# Reading a Nanobody Interface on the Ribonuclease P Protein

The target is the protein component of ribonuclease P from Alphaproteobacteria, possibly one domain of it, and the binder is a nanobody.

Target sequence: MPARPPRLKQRREFQRVAAKGQRAARPGLVLQALPAPGQPLRVGFTTTKKLGNAVTRNRARRRLREAARLLLGDGRTAGFNLVLIGRDATATRDFETLLGDLRGALRQAGVSPAQRVAEPVR

Starting binder, numbered sequentially along the chain: QVKLQESGGGLVQPGGSLRLSCASSVPSSYTNGMGWYRQAPGKQRELVAGIFGRIMRYYADSVKGRFTISRDDAKNTVFLQMNSLTTEDTAVYYCNAQLYVGGKNRQYWGQGTQVTVSS

Predicted complex (target, then binder):
Amino acid sequence: MPARPPRLKQRREFQRVAAKGQRAARPGLVLQALPAPGQPLRVGFTTTKKLGNAVTRNRARRRLREAARLLLGDGRTAGFNLVLIGRDATATRDFETLLGDLRGALRQAGVSPAQRVAEPVR
Amino acid sequence: QVKLQESGGGLVQPGGSLRLSCASSVPSSYTNGMGWYRQAPGKQRELVAGIFGRIMRYYADSVKGRFTISRDDAKNTVFLQMNSLTTEDTAVYYCNAQLYVGGKNRQYWGQGTQVTVSS
Repeated sequence: MPARPPRLKQRREFQRVAAKGQRAARPGLVLQALPAPGQPLRVGFTTTKKLGNAVTRNRARRRLREAARLLLGDGRTAGFNLVLIGRDATATRDFETLLGDLRGALRQAGVSPAQRVAEPVR
Repeated sequence: QVKLQESGGGLVQPGGSLRLSCASSVPSSYTNGMGWYRQAPGKQRELVAGIFGRIMRYYADSVKGRFTISRDDAKNTVFLQMNSLTTEDTAVYYCNAQLYVGGKNRQYWGQGTQVTVSS
């Protein structure tokens, strides 16, 4: 069962990723990705200011959190600060299509899970 | 066993160039990133340049425009081309890789290669 990735929470961290990160836009979300060498994966979630009312914005963030859990929750992606930004369609887009958007955005930004290396037998 | 081996260090005059190499025992697909750190005497180790994920490159502000990181996946080797060197670049340079080993994200380091910039 995939775990929820650790969160970006501080405004300055979102600002740094926005200013310096690689950007990938898809109909269901915008991804920003910034290397964080030697650090675990952290994921922040936000929406644009004009995205509907609070209910719509909260639904968009919840759907992005679940997408991130499913695609990034196995522990093999590390060394990045990611921000997922909700768009007009994020709250209502077919969820499998939203997963595809995130998968495509990750590929476009070059964020890939590492292949597993087994521990040596001693 | 994961091993990183640096080479290419040496003595060079200010304004000169060096090319560092880091040979890896694992392909780049096994890493979340590889990079170069340096440590001068009495200073903390600092990240200089790296390749993270498939394509993202990072450079410390002090080396932007002078250093270039690159990778040859066929040889499992990462390079650091260092141009316009100054005495402030004198340090031991270490190769680093972040891997997912035994269910954990782990860092691996080479033994380092000395770069000395002196007239």

Every structure and every effect on binding described here is computed from models, and none has been tested in the laboratory.

## CDR1 and CDR2

Problem: Tell me plainly whether T31→P, in CDR1, helps or harms the binder's binding.

Solution: Harms, by prediction. The design ranks plainly below the starting binder, which stays the working design. T31 only grazes the target's A114, and P31 does the same, so the change shows up in its neighbors. A backbone hydrogen bond to the target's Q115 passes from S29 to Y30, and Y100 loses its hydrogen bond to the backbone of the target's D74. Proline stiffens a backbone, which may be what disturbs the loop.

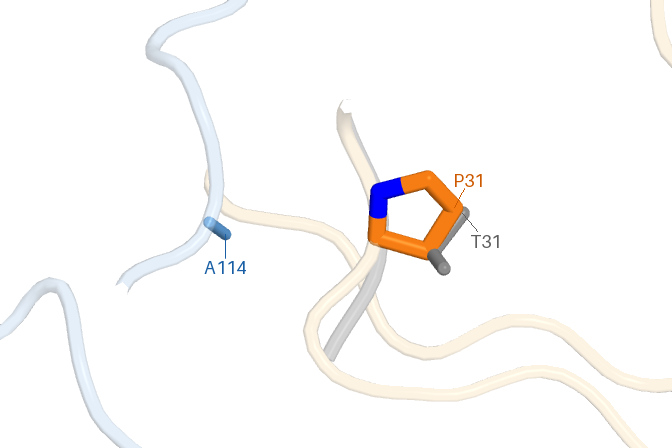
Close-up of T31→P, with the old side chain in gray, the new one in orange and the target's A114 in blue. Dashes in these pictures mark polar contacts in a single prediction; only those that persist from model to model count as bonds in the text.

Problem: quick q: does I55→F, in CDR2, make the binder bind the target better?

Solution: Yes, predicted binding goes up, by a plain margin, and F55 is carried into the working design. I55 packs against the target's A109; F55 keeps that contact and adds G110. Nearby, R54 now also touches the target's S112, while M56 lets go of A109. The likely reason is size: the larger aromatic ring covers more of this small-residue surface.

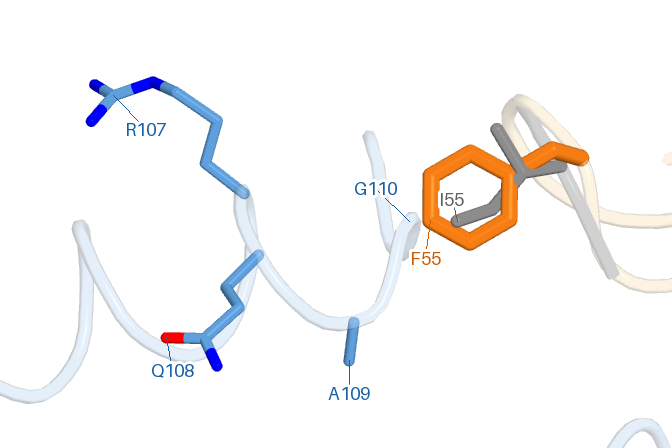
Close-up of I55→F beside the target's R107, Q108, A109 and G110.

## CDR3

Problem: Evaluate the effect of N105→Y, in CDR3, on the affinity of the binder for the target.

Solution: Predicted affinity decreases, and by a lot, so N105 stays. The asparagine side chain hydrogen-bonds to the backbone of the target's G75 and rests on A78. Y105 bonds to the backbone of R76 instead and touches T77, A78 and A114. That is more packing, yet a worse design. The tyrosine is probably too bulky for this spot, since N32 and Q98 lose contacts around it.

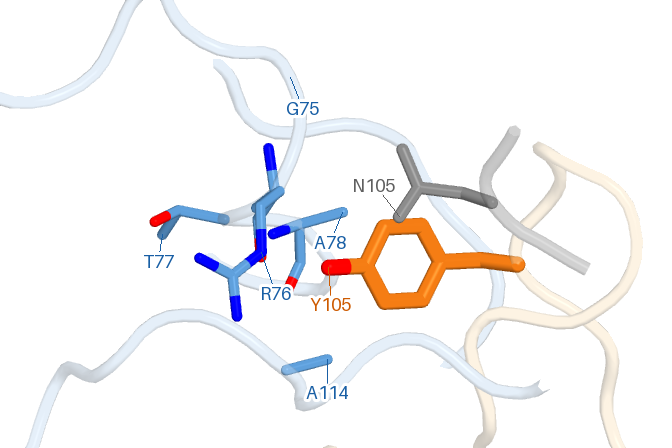
Close-up of N105→Y beside the target's G75, R76, T77, A78 and A114.

Problem: Tell me plainly whether G102→L, in CDR3, helps or harms the binder's binding.

Solution: Harms, according to the models, and severely; the working design keeps G102. Glycine has no side chain here, and its backbone pairs with the backbone of the target's V117. L102 gives up that hydrogen bond and packs on the target's E119 and P120 instead. The added side chain probably needs room that the close backbone pairing doesn't leave.

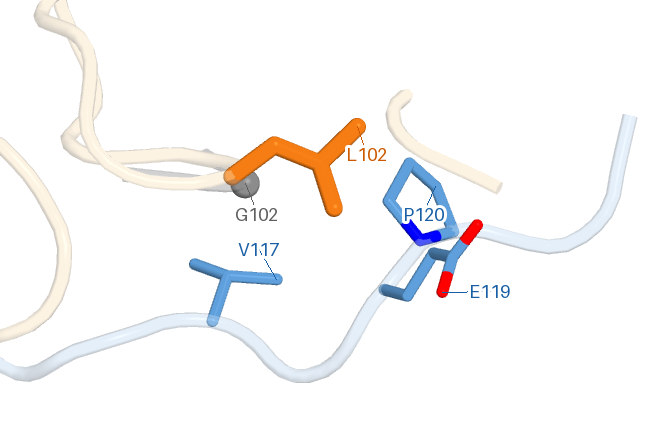
Close-up of G102→L beside the target's V117, E119 and P120.

## CDR1 again

Problem: quick q: does Y30→Q, in CDR1, make the binder bind the target better?

Solution: No, it is expected to bind far worse, and Y30 remains in the working design. Y30 packs on the target's Q115 and V117; Q30 keeps only V117. N32 also loses its packing on T77, and Q98 loses its contacts with G38 and Q39. Glutamine is polar and has no ring, so it likely makes a poorer cover for V117 and its neighbor.

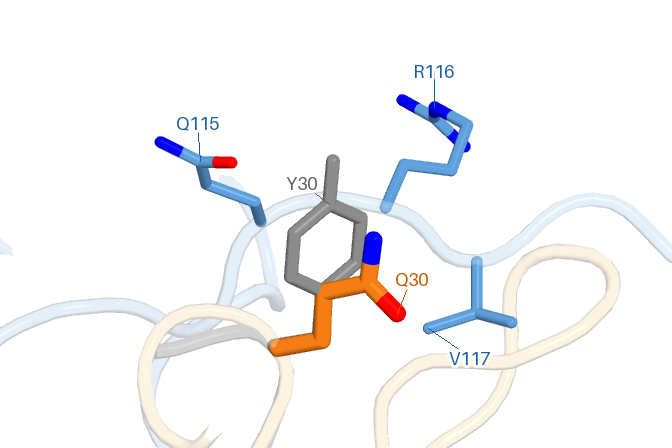
Close-up of Y30→Q beside the target's Q115, R116 and V117.

Problem: Evaluate the effect of T31→M, in CDR1, on the affinity of the binder for the target.

Solution: Predicted affinity decreases sharply, and T31 is kept. M31 does no more than graze the target's A114, just as threonine does, so the longer side chain buys nothing. Elsewhere, Y100 loses its hydrogen bond to the backbone of D74, as it does with T31→P, and Q98 trades contacts with G38 and Q39 for one with P37. These shifts may contribute, but the contacts at position 31 itself don't explain so large a drop.

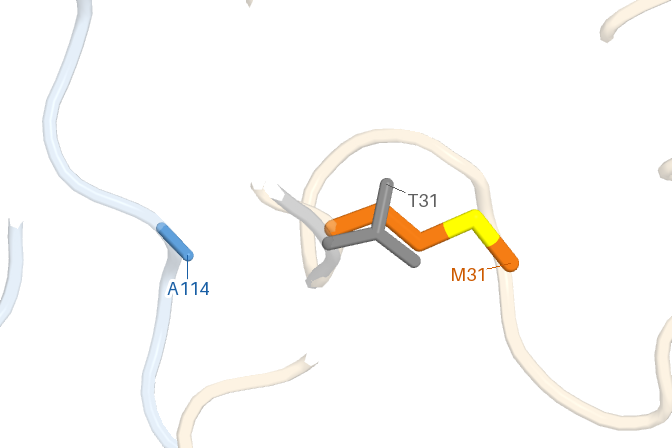
Close-up of T31→M beside the target's A114.

## CDR2 and CDR3

Problem: Tell me plainly whether F55→G, in CDR2, helps or harms the binder's binding.

Solution: Harms, in the prediction, by a plain margin; F55 stays. The phenylalanine packs on the target's A109 and G110, and G55 has no lasting contact with the target. A new salt bridge between the binder's D61 and the target's K20 doesn't make up for it. The simplest inference is that removing the side chain removes its nonpolar contact.

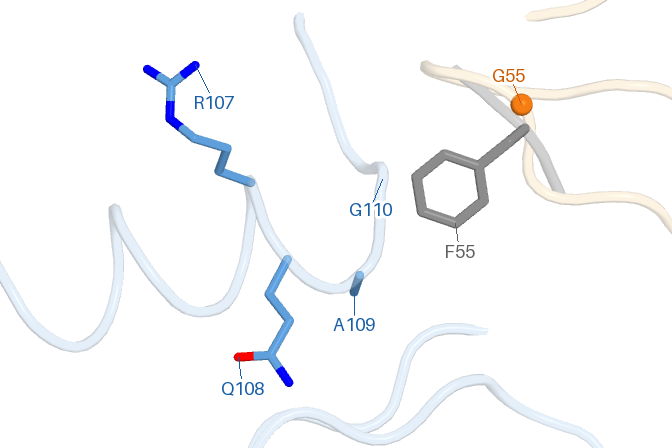
Close-up of F55→G beside the target's R107, Q108, A109 and G110.

Problem: quick q: does Y100→E, in CDR3, make the binder bind the target better?

Solution: No, modeled binding is far worse, and Y100 stays in the working design. This tyrosine hydrogen-bonds to the backbone of D74, packs on G75, R76 and R116, and pairs backbone to backbone with V117, all on the target. With E100 the model finds no placement it can trust, so there are no new contacts to read. Glutamate's charge might seem to suit the two arginines, but it lacks the aromatic ring that packs here, which may matter more.

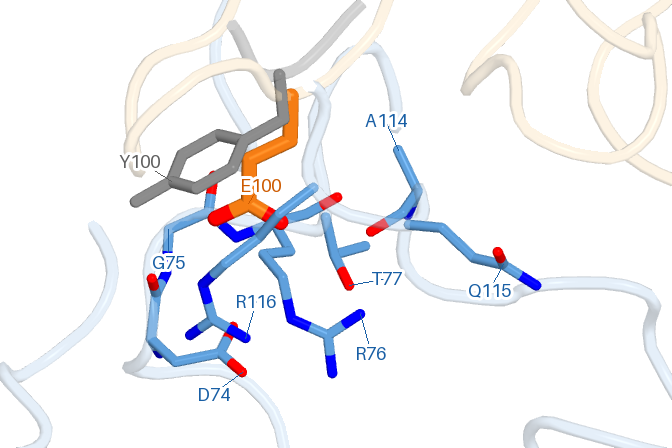
Y100→E laid onto the earlier design's pose, beside the target's D74, G75, R76, T77, A114, Q115 and R116.

Problem: Evaluate the effect of R54→Y, in CDR2, on the affinity of the binder for the target.

Solution: Predicted affinity increases, by a plain margin, and the working design now carries Y54 beside F55. R54 pairs through its backbone with the target's G110 and packs on G110 and S112. Y54 keeps all of that and adds V111. Around it, N32 gains A114 but loses T77, and F52 loses F80. Swapping a charged chain for an aromatic one probably suits this mostly small, uncharged stretch.

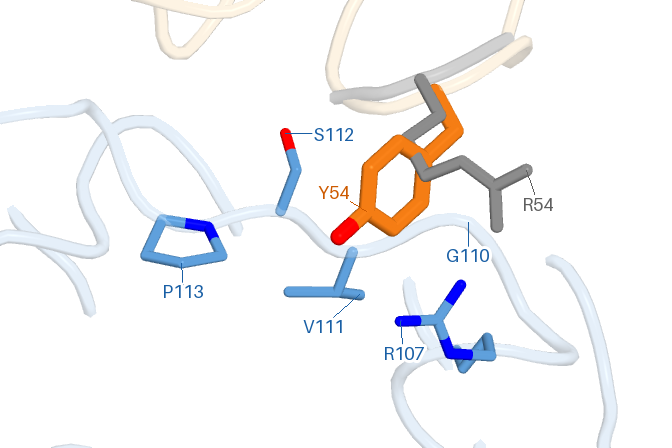
Close-up of R54→Y beside the target's R107, G110, V111, S112 and P113.

Problem: Tell me plainly whether Y100→E, now tried beside Y54, helps or harms the binder's binding.

Solution: Harms, by prediction, and again by a wide margin; Y100 stays. The tyrosine's contacts with D74, G75, R76, R116 and V117 are the same as before, and E100 again leaves the model without a dependable pose. The new neighbor at position 54 doesn't rescue it, which fits the idea that the ring is needed.

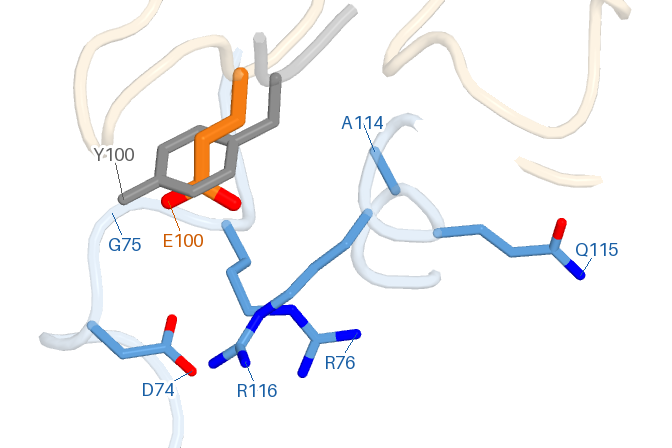
Close-up of Y100→E in the updated design, beside the target's D74, G75, R76, A114, Q115 and R116.

## CDR1 and CDR3

Problem: quick q: does T31→W, in CDR1, make the binder bind the target better?

Solution: No, it is predicted to bind far worse, and T31 is retained. Threonine only brushes the target's S112 and A114. With W31 the model has no reliable pose to offer, so what the tryptophan would touch is unknown. Its bulk may simply not fit at the edge of this contact.

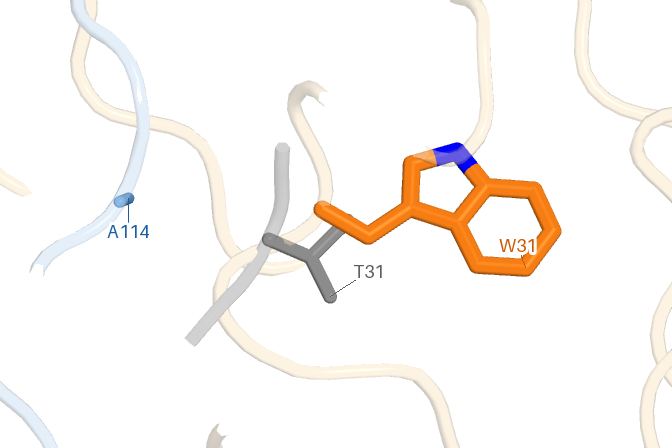
Close-up of T31→W beside the target's A114.

Problem: Evaluate the effect of Q98→N, in CDR3, on the affinity of the binder for the target.

Solution: Predicted affinity decreases strongly, so Q98 stays. The glutamine side chain hydrogen-bonds to the backbone of the target's G38, while N98 holds no lasting contact. Both residues end in the same amide group, but asparagine is one carbon shorter, so lost reach is the likely cause. Y30 also loses its backbone bond with Q115, and M56 its contact with V111.

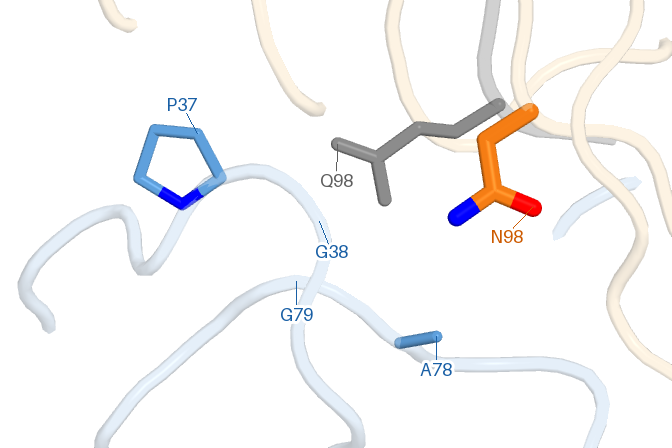
Close-up of Q98→N beside the target's P37, G38, A78 and G79.

## CDR2 again

Problem: Tell me plainly whether F52→I, in CDR2, helps or harms the binder's binding.

Solution: Harms, in the models, and heavily; F52 is kept. F52 packs on the target's P35 and P37, and I52 touches both, plus G79 and F80. Local packing therefore doesn't explain the drop. The losses lie in CDR1, where N32 gives up hydrogen bonds to the backbones of A78 and S112, and Y30 gives up its backbone bond with Q115.

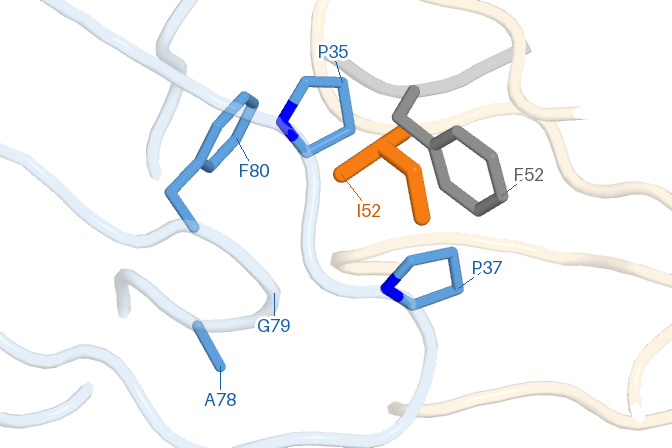
Close-up of F52→I beside the target's P35, P37, A78, G79 and F80.

Problem: quick q: does F55→Q, in CDR2, make the binder bind the target better?

Solution: No, binding is expected to be far worse, and F55 holds its place. Q55 keeps no lasting contact where phenylalanine packs on A109 and G110. M56 also loses G110 and V111, while F52 gains F80 and Y54 gains R107. A polar amide is probably a poor substitute for a ring on this surface.

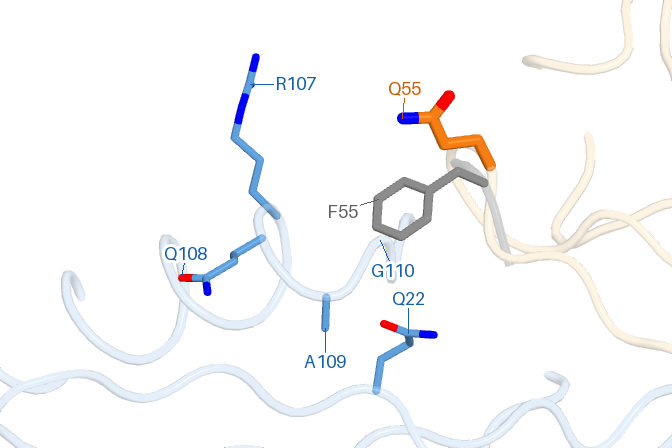
Close-up of F55→Q beside the target's Q22, R107, Q108, A109 and G110.

Problem: Evaluate the effect of F55→R, in CDR2, on the affinity of the binder for the target.

Solution: Predicted affinity decreases by a large margin, leaving F55 in place. R55 merely grazes G110 and loses A109. Y54 gains a hydrogen bond from its backbone to S112, but Y30 loses its backbone bond with Q115 and N32 its contact with A114. Arginine is long enough to reach, so its charge is the likelier problem, with the target's own R107 close by.

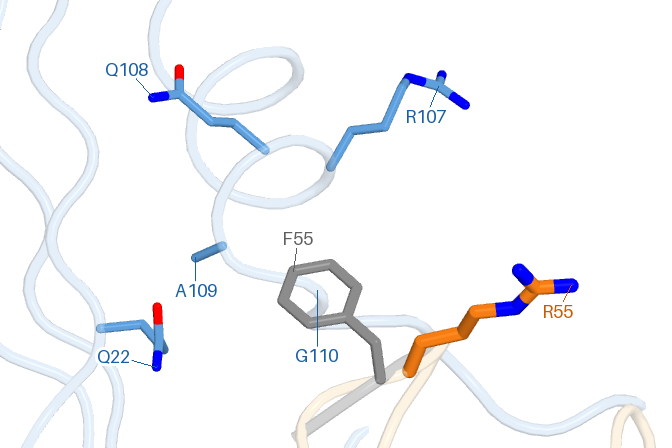
Close-up of F55→R beside the target's Q22, R107, Q108, A109 and G110.

## Across the three loops

Problem: Tell me plainly whether Y30→N, in CDR1, helps or harms the binder's binding.

Solution: Harms, by prediction, to a plain degree; Y30 stays. N30 keeps the backbone bond with Q115 and some packing on it but loses V117, and N32 loses A114. Gains by F52 on F80 and by Q98 on Q39 don't offset this. The small polar side chain probably covers too little of the surface that tyrosine does.

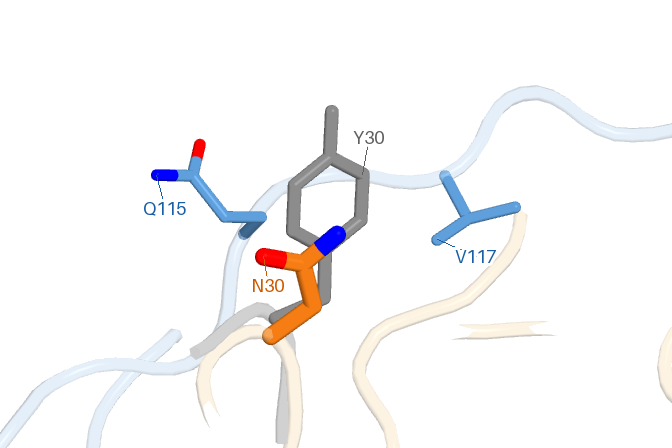
Close-up of Y30→N beside the target's Q115 and V117.

Problem: quick q: does F55→L, in CDR2, make the binder bind the target better?

Solution: No, it is predicted to bind far worse, and F55 remains. Leucine is nonpolar too, yet L55 holds no lasting contact with A109 or G110, and both Y54 and M56 lose V111. Being greasy is apparently not enough here; the broad ring seems to matter.

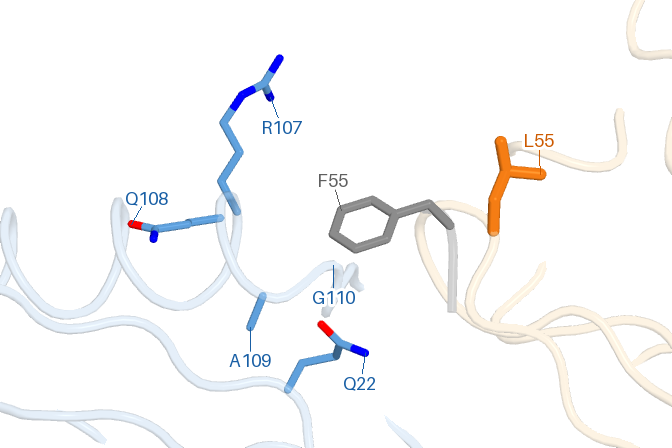
Close-up of F55→L beside the target's Q22, R107, Q108, A109 and G110.

Problem: Evaluate the effect of N105→D, in CDR3, on the affinity of the binder for the target.

Solution: Predicted affinity decreases greatly, and N105 stays. D105 still packs on A78 but loses the hydrogen bond to the backbone of G75, as N105→Y does. Aspartate is nearly the same size as asparagine, so the swap of a neutral amide for a negative charge is the probable cause. N32 also loses contacts with S112 and A114.

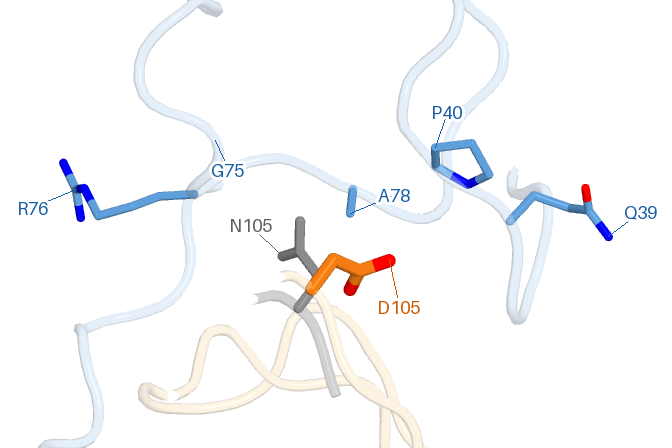
Close-up of N105→D beside the target's Q39, P40, G75, R76 and A78.

## The whole interface

The best design overall is the working design with I55→F and R54→Y, predicted to bind far better than the starting binder.

Final binder sequence: QVKLQESGGGLVQPGGSLRLSCASSVPSSYTNGMGWYRQAPGKQRELVAGIFGYFMRYYADSVKGRFTISRDDAKNTVFLQMNSLTTEDTAVYYCNAQLYVGGKNRQYWGQGTQVTVSS

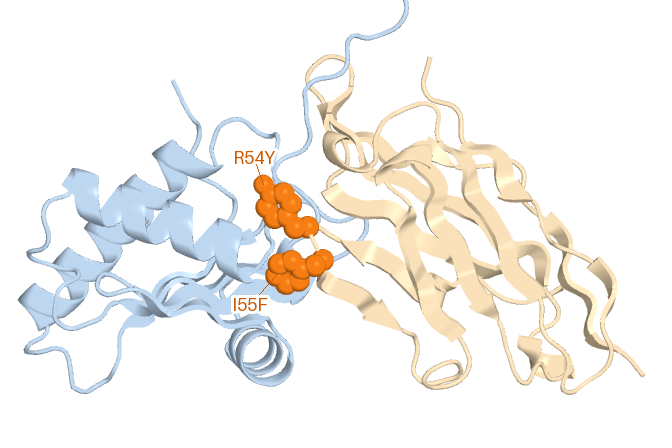
The whole final complex, with the target in pale blue, the binder in pale orange and the side chains that differ from the start as orange spheres.

## What this target wants from a binder

The predictions favor an aromatic patch in CDR2 against the target's 109–112 stretch. Phenylalanine at 55 outranks isoleucine, glycine, leucine, glutamine and arginine, and tyrosine at 54 outranks arginine, the only comparison made there. F52, over P35 and P37, also looks worth keeping, though only isoleucine was tried and its contacts don't show why it fails.

In CDR1, keep tyrosine at 30, where both polar replacements lose V117. Leave threonine at 31: it touches little, yet proline, methionine and tryptophan all rank lower.

CDR3 calls for precise polar contacts. Position 98 favors glutamine's reach to G38, and 105 favors a neutral asparagine that bonds to the backbone of G75. Y100 combines ring packing with hydrogen bonds, and glutamate fails there twice. G102 should stay bare so its backbone can pair with V117.

What to avoid, then, is charge at 55, 100 or 105, a shorter side chain at 98, and added bulk at 31, 102 or 105. More contacts alone are no guarantee: N105→Y and F52→I both gain packing on the target and still rank far lower.